Substitutions in a minibinder against Deferribacter CheW

A strand valine, offering both a nonpolar side chain and a backbone open to hydrogen bonding, distinguished the site on the target, the chemotaxis protein CheW from Deferribacter. All structures and binding effects described here were computed and would need testing by experiment.

Target sequence: MALKQFVVFSLLNEKYAIDIMKVDEIIRMMEITTIPKAEYFIEGIINLRGKVIPVIDLKKKFGLEPKEYDKYTRIMVVNIRDKKIGFIVDEVDEVMRIDEDDIDSTSTFTSNINDNFIIGVAKTEKGLIVIIDIEKVVSDEETAGLDIY

Starting binder, 93 residues: EKISKKKLLELIEKALDEMEEEEYDEIFEGISKEEVLEYLKEALEDYDDELPKDIYVLNFSYNNKKYKVSIFFKPDGIEFYFEGDGSLSYFLQ

Each variant was made from, and compared with, the best design so far, termed the reference. Substituted residues belong to the binder and their contact partners to the target.

(1) D54M, F72H and Y81F replaced an aspartate salt-bridged to R28 and R74, a phenylalanine against V92, E94 and V95, and a tyrosine hydrogen-bonded to the V95 backbone. When modeled, the combination appeared to impair binding severely. No reliable pose emerged; the loss of the salt bridges may have contributed.

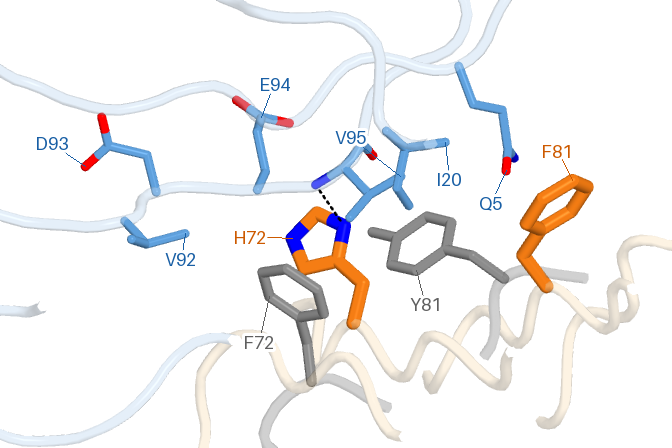
F72H and Y81F near target V92, E94 and V95, with old side chains gray, new ones orange and target residues blue. In every panel, a dashed line is a polar contact in that particular model; the text counts only contacts that most of the models share.

(2) F72K and Y81F altered the same aromatic positions, while S87L replaced a serine contacting Q5 and R97. This binder was a weaker predicted hit than the reference. It docked differently, with K72 hydrogen-bonded to the backbones of I20, M21 and V23, and both F81 and L87 against I26, suggesting that the original fit had been disrupted.

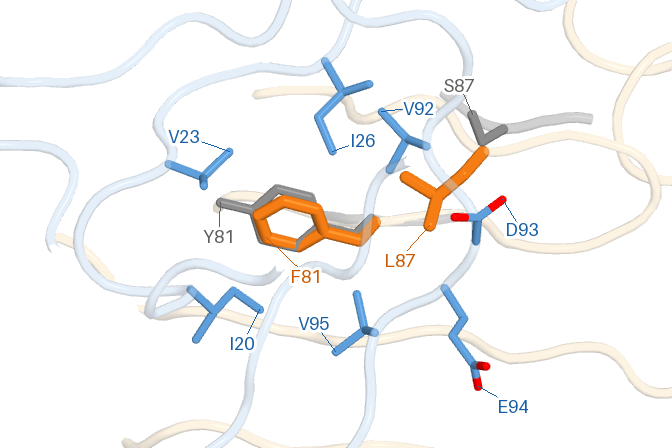
S87L and Y81F near target I26, V92 and V95, with the old binder laid onto the new pose.

(3) P52E and I55N replaced a proline resting on R28 and an isoleucine against I26 and V92. Per the model, the pair probably lowered affinity. E52 gained a salt bridge with R28, but N55 only grazed I26 and V92, so lost nonpolar contact may have outweighed the gain.

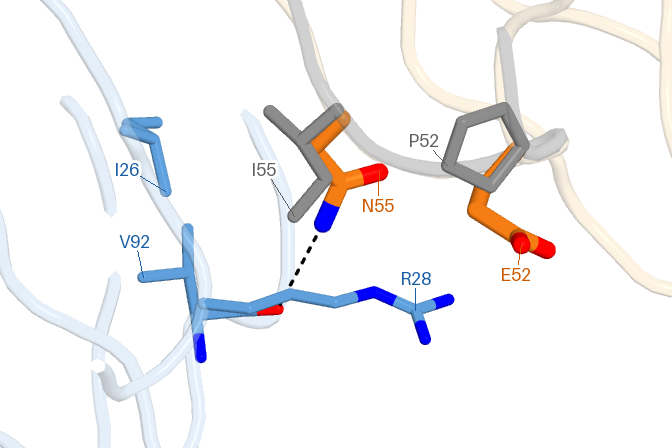
I55N and P52E near target I26, R28 and V92.

(4) P52D and F72R put charges in place of the proline on R28 and the ring against V92, E94 and V95. With both present, computed binding was far weaker than for the reference. The variant had no dependable pose, perhaps because arginine suited the valines poorly.

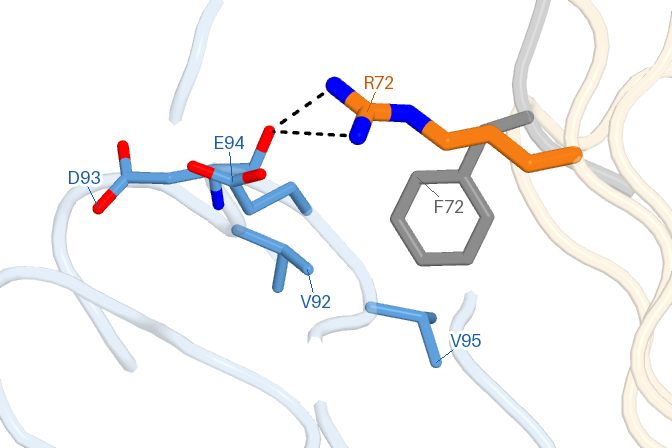
F72R near target V92, E94 and V95.

(5) I55N, at the contact with I26 and V92, was paired with Y81A, which removed the tyrosine bonded to the V95 backbone. The modeled pair appeared to enhance binding, and this variant became the reference. N55 hydrogen-bonded to the V92 backbone and A81 still touched V95. Binder F72 reached target I26, and binder K74 formed a salt bridge with target E94, though it also approached the like-charged target K126. The smaller residue at 81 may have let the binder settle more favorably.

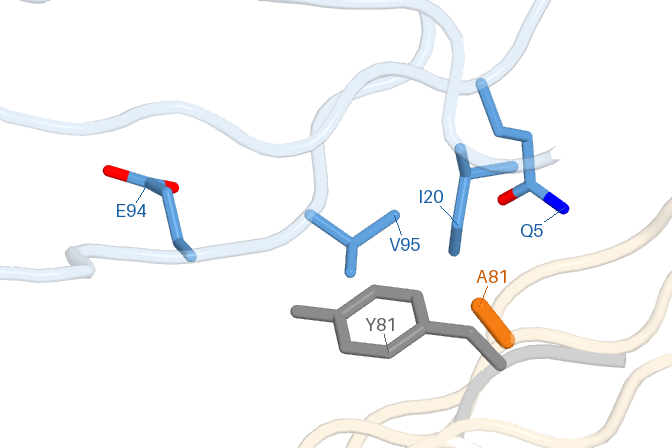
Y81A near target Q5, I20 and V95.

(6) A81Y and E83Y replaced the alanine on V95 and a glutamate that hydrogen-bonded to Q5 and touched I20 and M21. The result was a far weaker predicted hit than the reference. It could not be placed with confidence, possibly because two large rings crowded this strand.

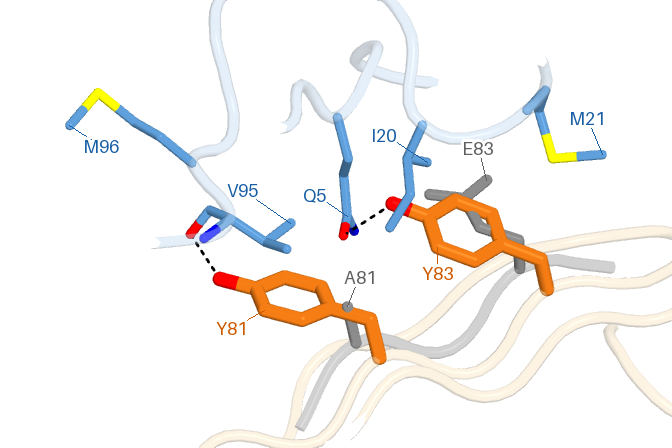
E83Y and A81Y near target Q5, I20, M21 and V95.

(7) E79I replaced a glutamate that bonded to the V95 backbone but lay near acidic E94, and S87P replaced a serine hydrogen-bonded to R97. According to the model, affinity probably fell sharply. No clear pose remained; proline, lacking a backbone NH, may have disturbed strand hydrogen bonding.

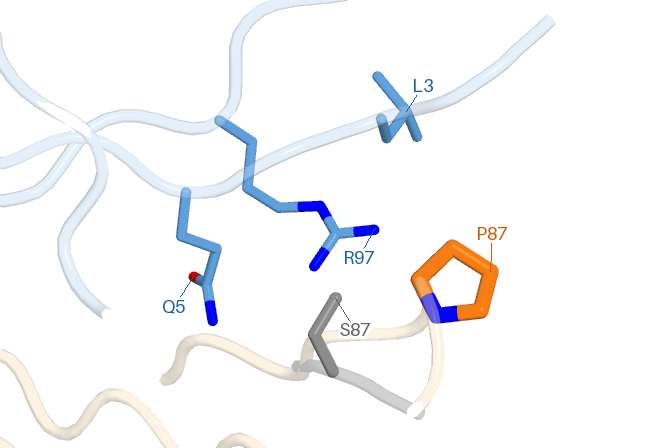
S87P near target L3, Q5 and R97, laid onto the earlier design's pose.

(8) A81Y alone restored tyrosine at the alanine touching V95. With it in place, predicted binding was far weaker than for the reference. Y81 touched Q5 and regained its bond to V95, but binder N55 lost its bond to target V92, and binder K74 its salt bridge with target E94. Bulk here apparently cost more than the hydrogen bond returned.

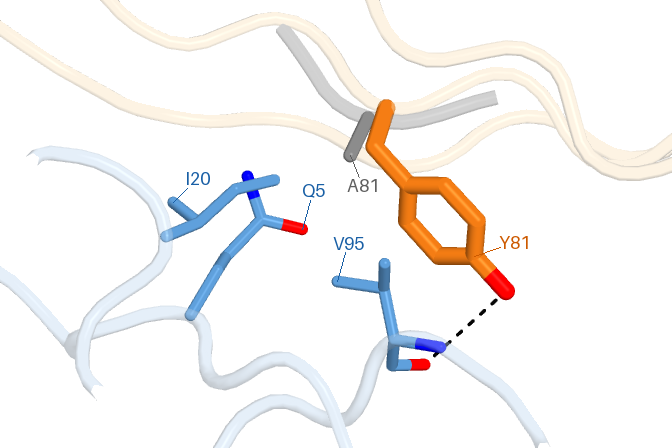
A81Y near target Q5, I20 and V95.

(9) S70F enlarged a serine that scarcely reached I20. Modeled alone, it appeared to impair binding greatly. Without a trustworthy pose, there were no contacts to explain why.

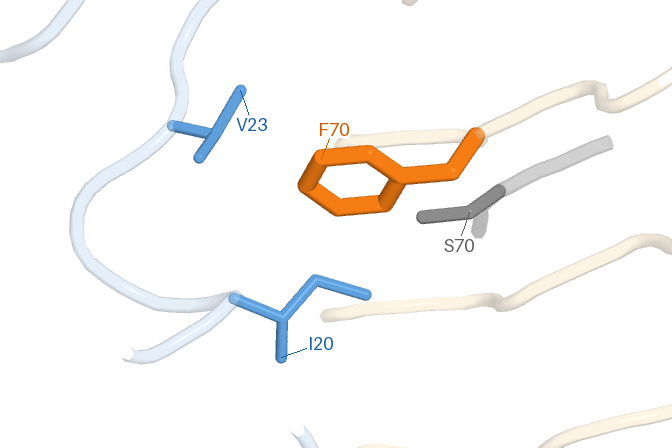
S70F near target I20 and V23.

(10) D54Y, V57F and N59V replaced, respectively, the partner of R28 and R74, a valine on I26, and an asparagine bonded to the D24 backbone. This binder was computed to be a much weaker hit than the reference. Its pose was uncertain, and either lost polar contacts or added bulk could have been responsible.

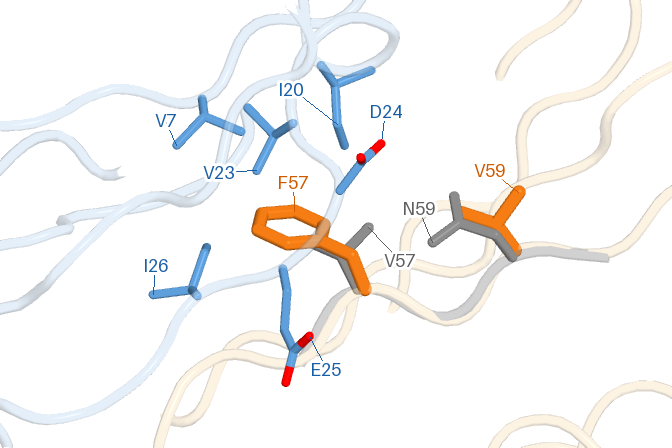
V57F and N59V near target D24, E25 and I26, laid onto the earlier design's pose.

(11) D54A and E83L removed the carboxylates that engaged the arginine pair and Q5, respectively. Per the model, they probably lowered affinity steeply. No reliable pose was found, again consistent with a need for the salt bridges, although D54A was not isolated.

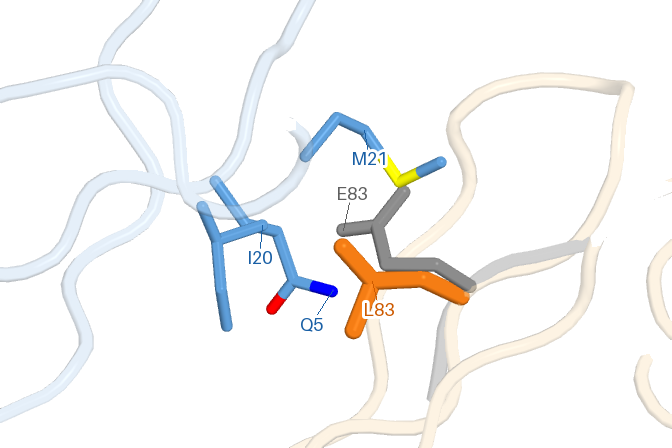
E83L near target Q5, I20 and M21, laid onto the earlier design's pose.

(12) N55I, S70F and E83Y replaced the asparagine bonded to V92, the serine near I20, and the glutamate on Q5, I20 and M21. With all three in place, predicted binding was stronger, and this variant became the reference. I55 lay against I26 and V92, F70 against V7, I20, I26 and V95, and Y83 against Q5, I20 and M21. Together they plausibly formed a continuous nonpolar face. Given variant 9, F70 seemed to depend on one or both companions.

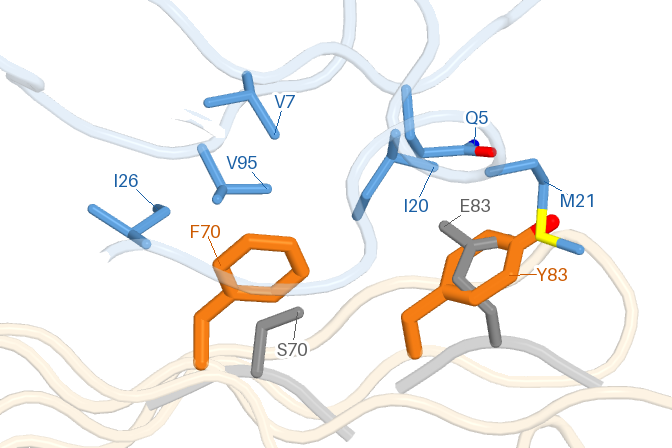
E83Y and S70F near target Q5, V7, I20, M21, I26 and V95.

(13) K66E reversed the charge of a lysine lying against M21. In the model, this appeared to impair binding. E66 still touched M21, and binder K68 gained a salt bridge with target D24, but binder Y83, G86 and L88 lost contacts with target Q5. A small shift away from Q5 may explain the decline.

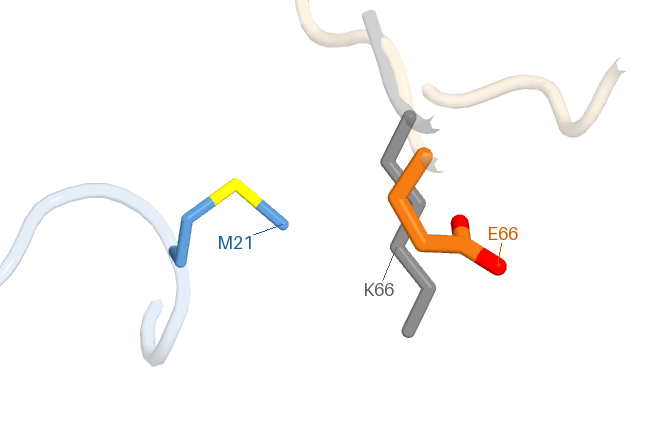
K66E beside target M21.

(14) D54M removed the salt bridges with R28 and R74, and L88Q replaced a leucine nestled against Q5, V95, M96 and R97. The variant was a far weaker predicted hit than the reference. It lacked a credible pose, perhaps from losing charge pairing and nonpolar packing together.

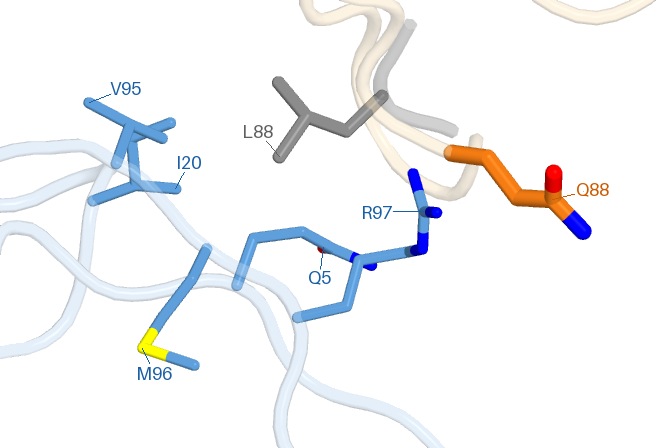
L88Q near target Q5, V95, M96 and R97, laid onto the earlier design's pose.

(15) Y90R replaced a tyrosine that touched V95 and hydrogen-bonded to its backbone. Per the model, it probably boosted affinity, and it was retained. R90 kept the hydrogen bond and added a salt bridge with E94, the likely source of the gain.

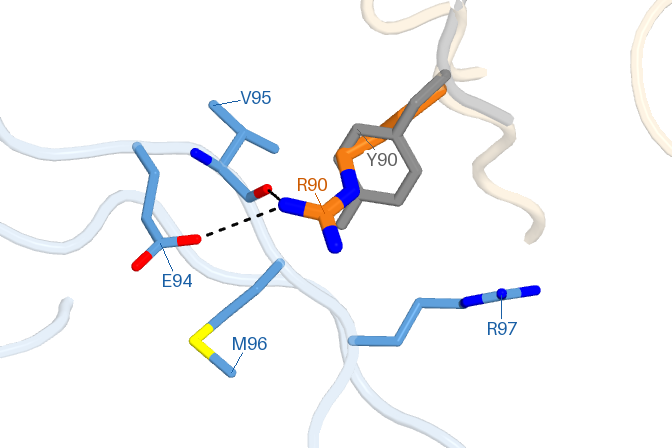
Y90R near target E94, V95, M96 and R97.

Variant 15 was the best overall and was predicted to bind far better than the starting design, with a confidently modeled interface. It carried S70F, Y81A, E83Y and Y90R, position 55 having returned to isoleucine.

Final binder: EKISKKKLLELIEKALDEMEEEEYDEIFEGISKEEVLEYLKEALEDYDDELPKDIYVLNFSYNNKKYKVFIFFKPDGIEFAFYGDGSLSRFLQ

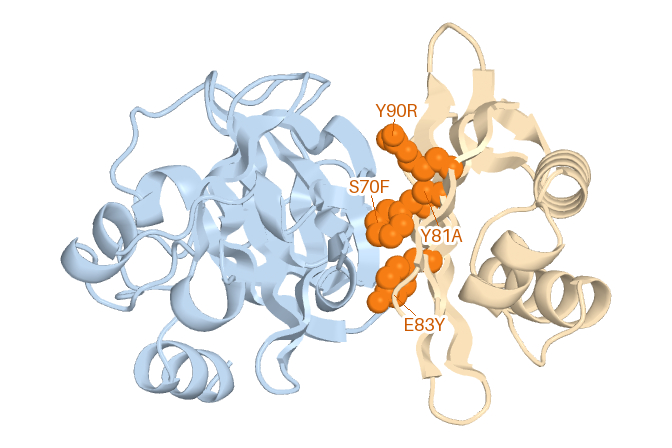
The final complex, with the target pale blue, the binder pale orange and side chains that differ from the start as orange spheres.

The predictions favored a nonpolar binder face over target V7, I20, I26, V92 and V95, supplied by I55, F70, F72, Y83 and L88, with a small residue at 81. The rings at 70 and 83 helped only when introduced together with I55, beside A81. Around this core, complementary charges were favored: binder D54 for target R28 and R74, binder K68 for target D24, and binder R90 for target E94. Binder N59, K68 and R90 also hydrogen-bonded to the target backbone. Single substitutions argued against tyrosine at 81, glutamate at 66 and an unaccompanied phenylalanine at 70. Combined substitutions argued, less directly, against removing the acid at 54, placing polar or charged residues at 72 or 88, and introducing proline at 87.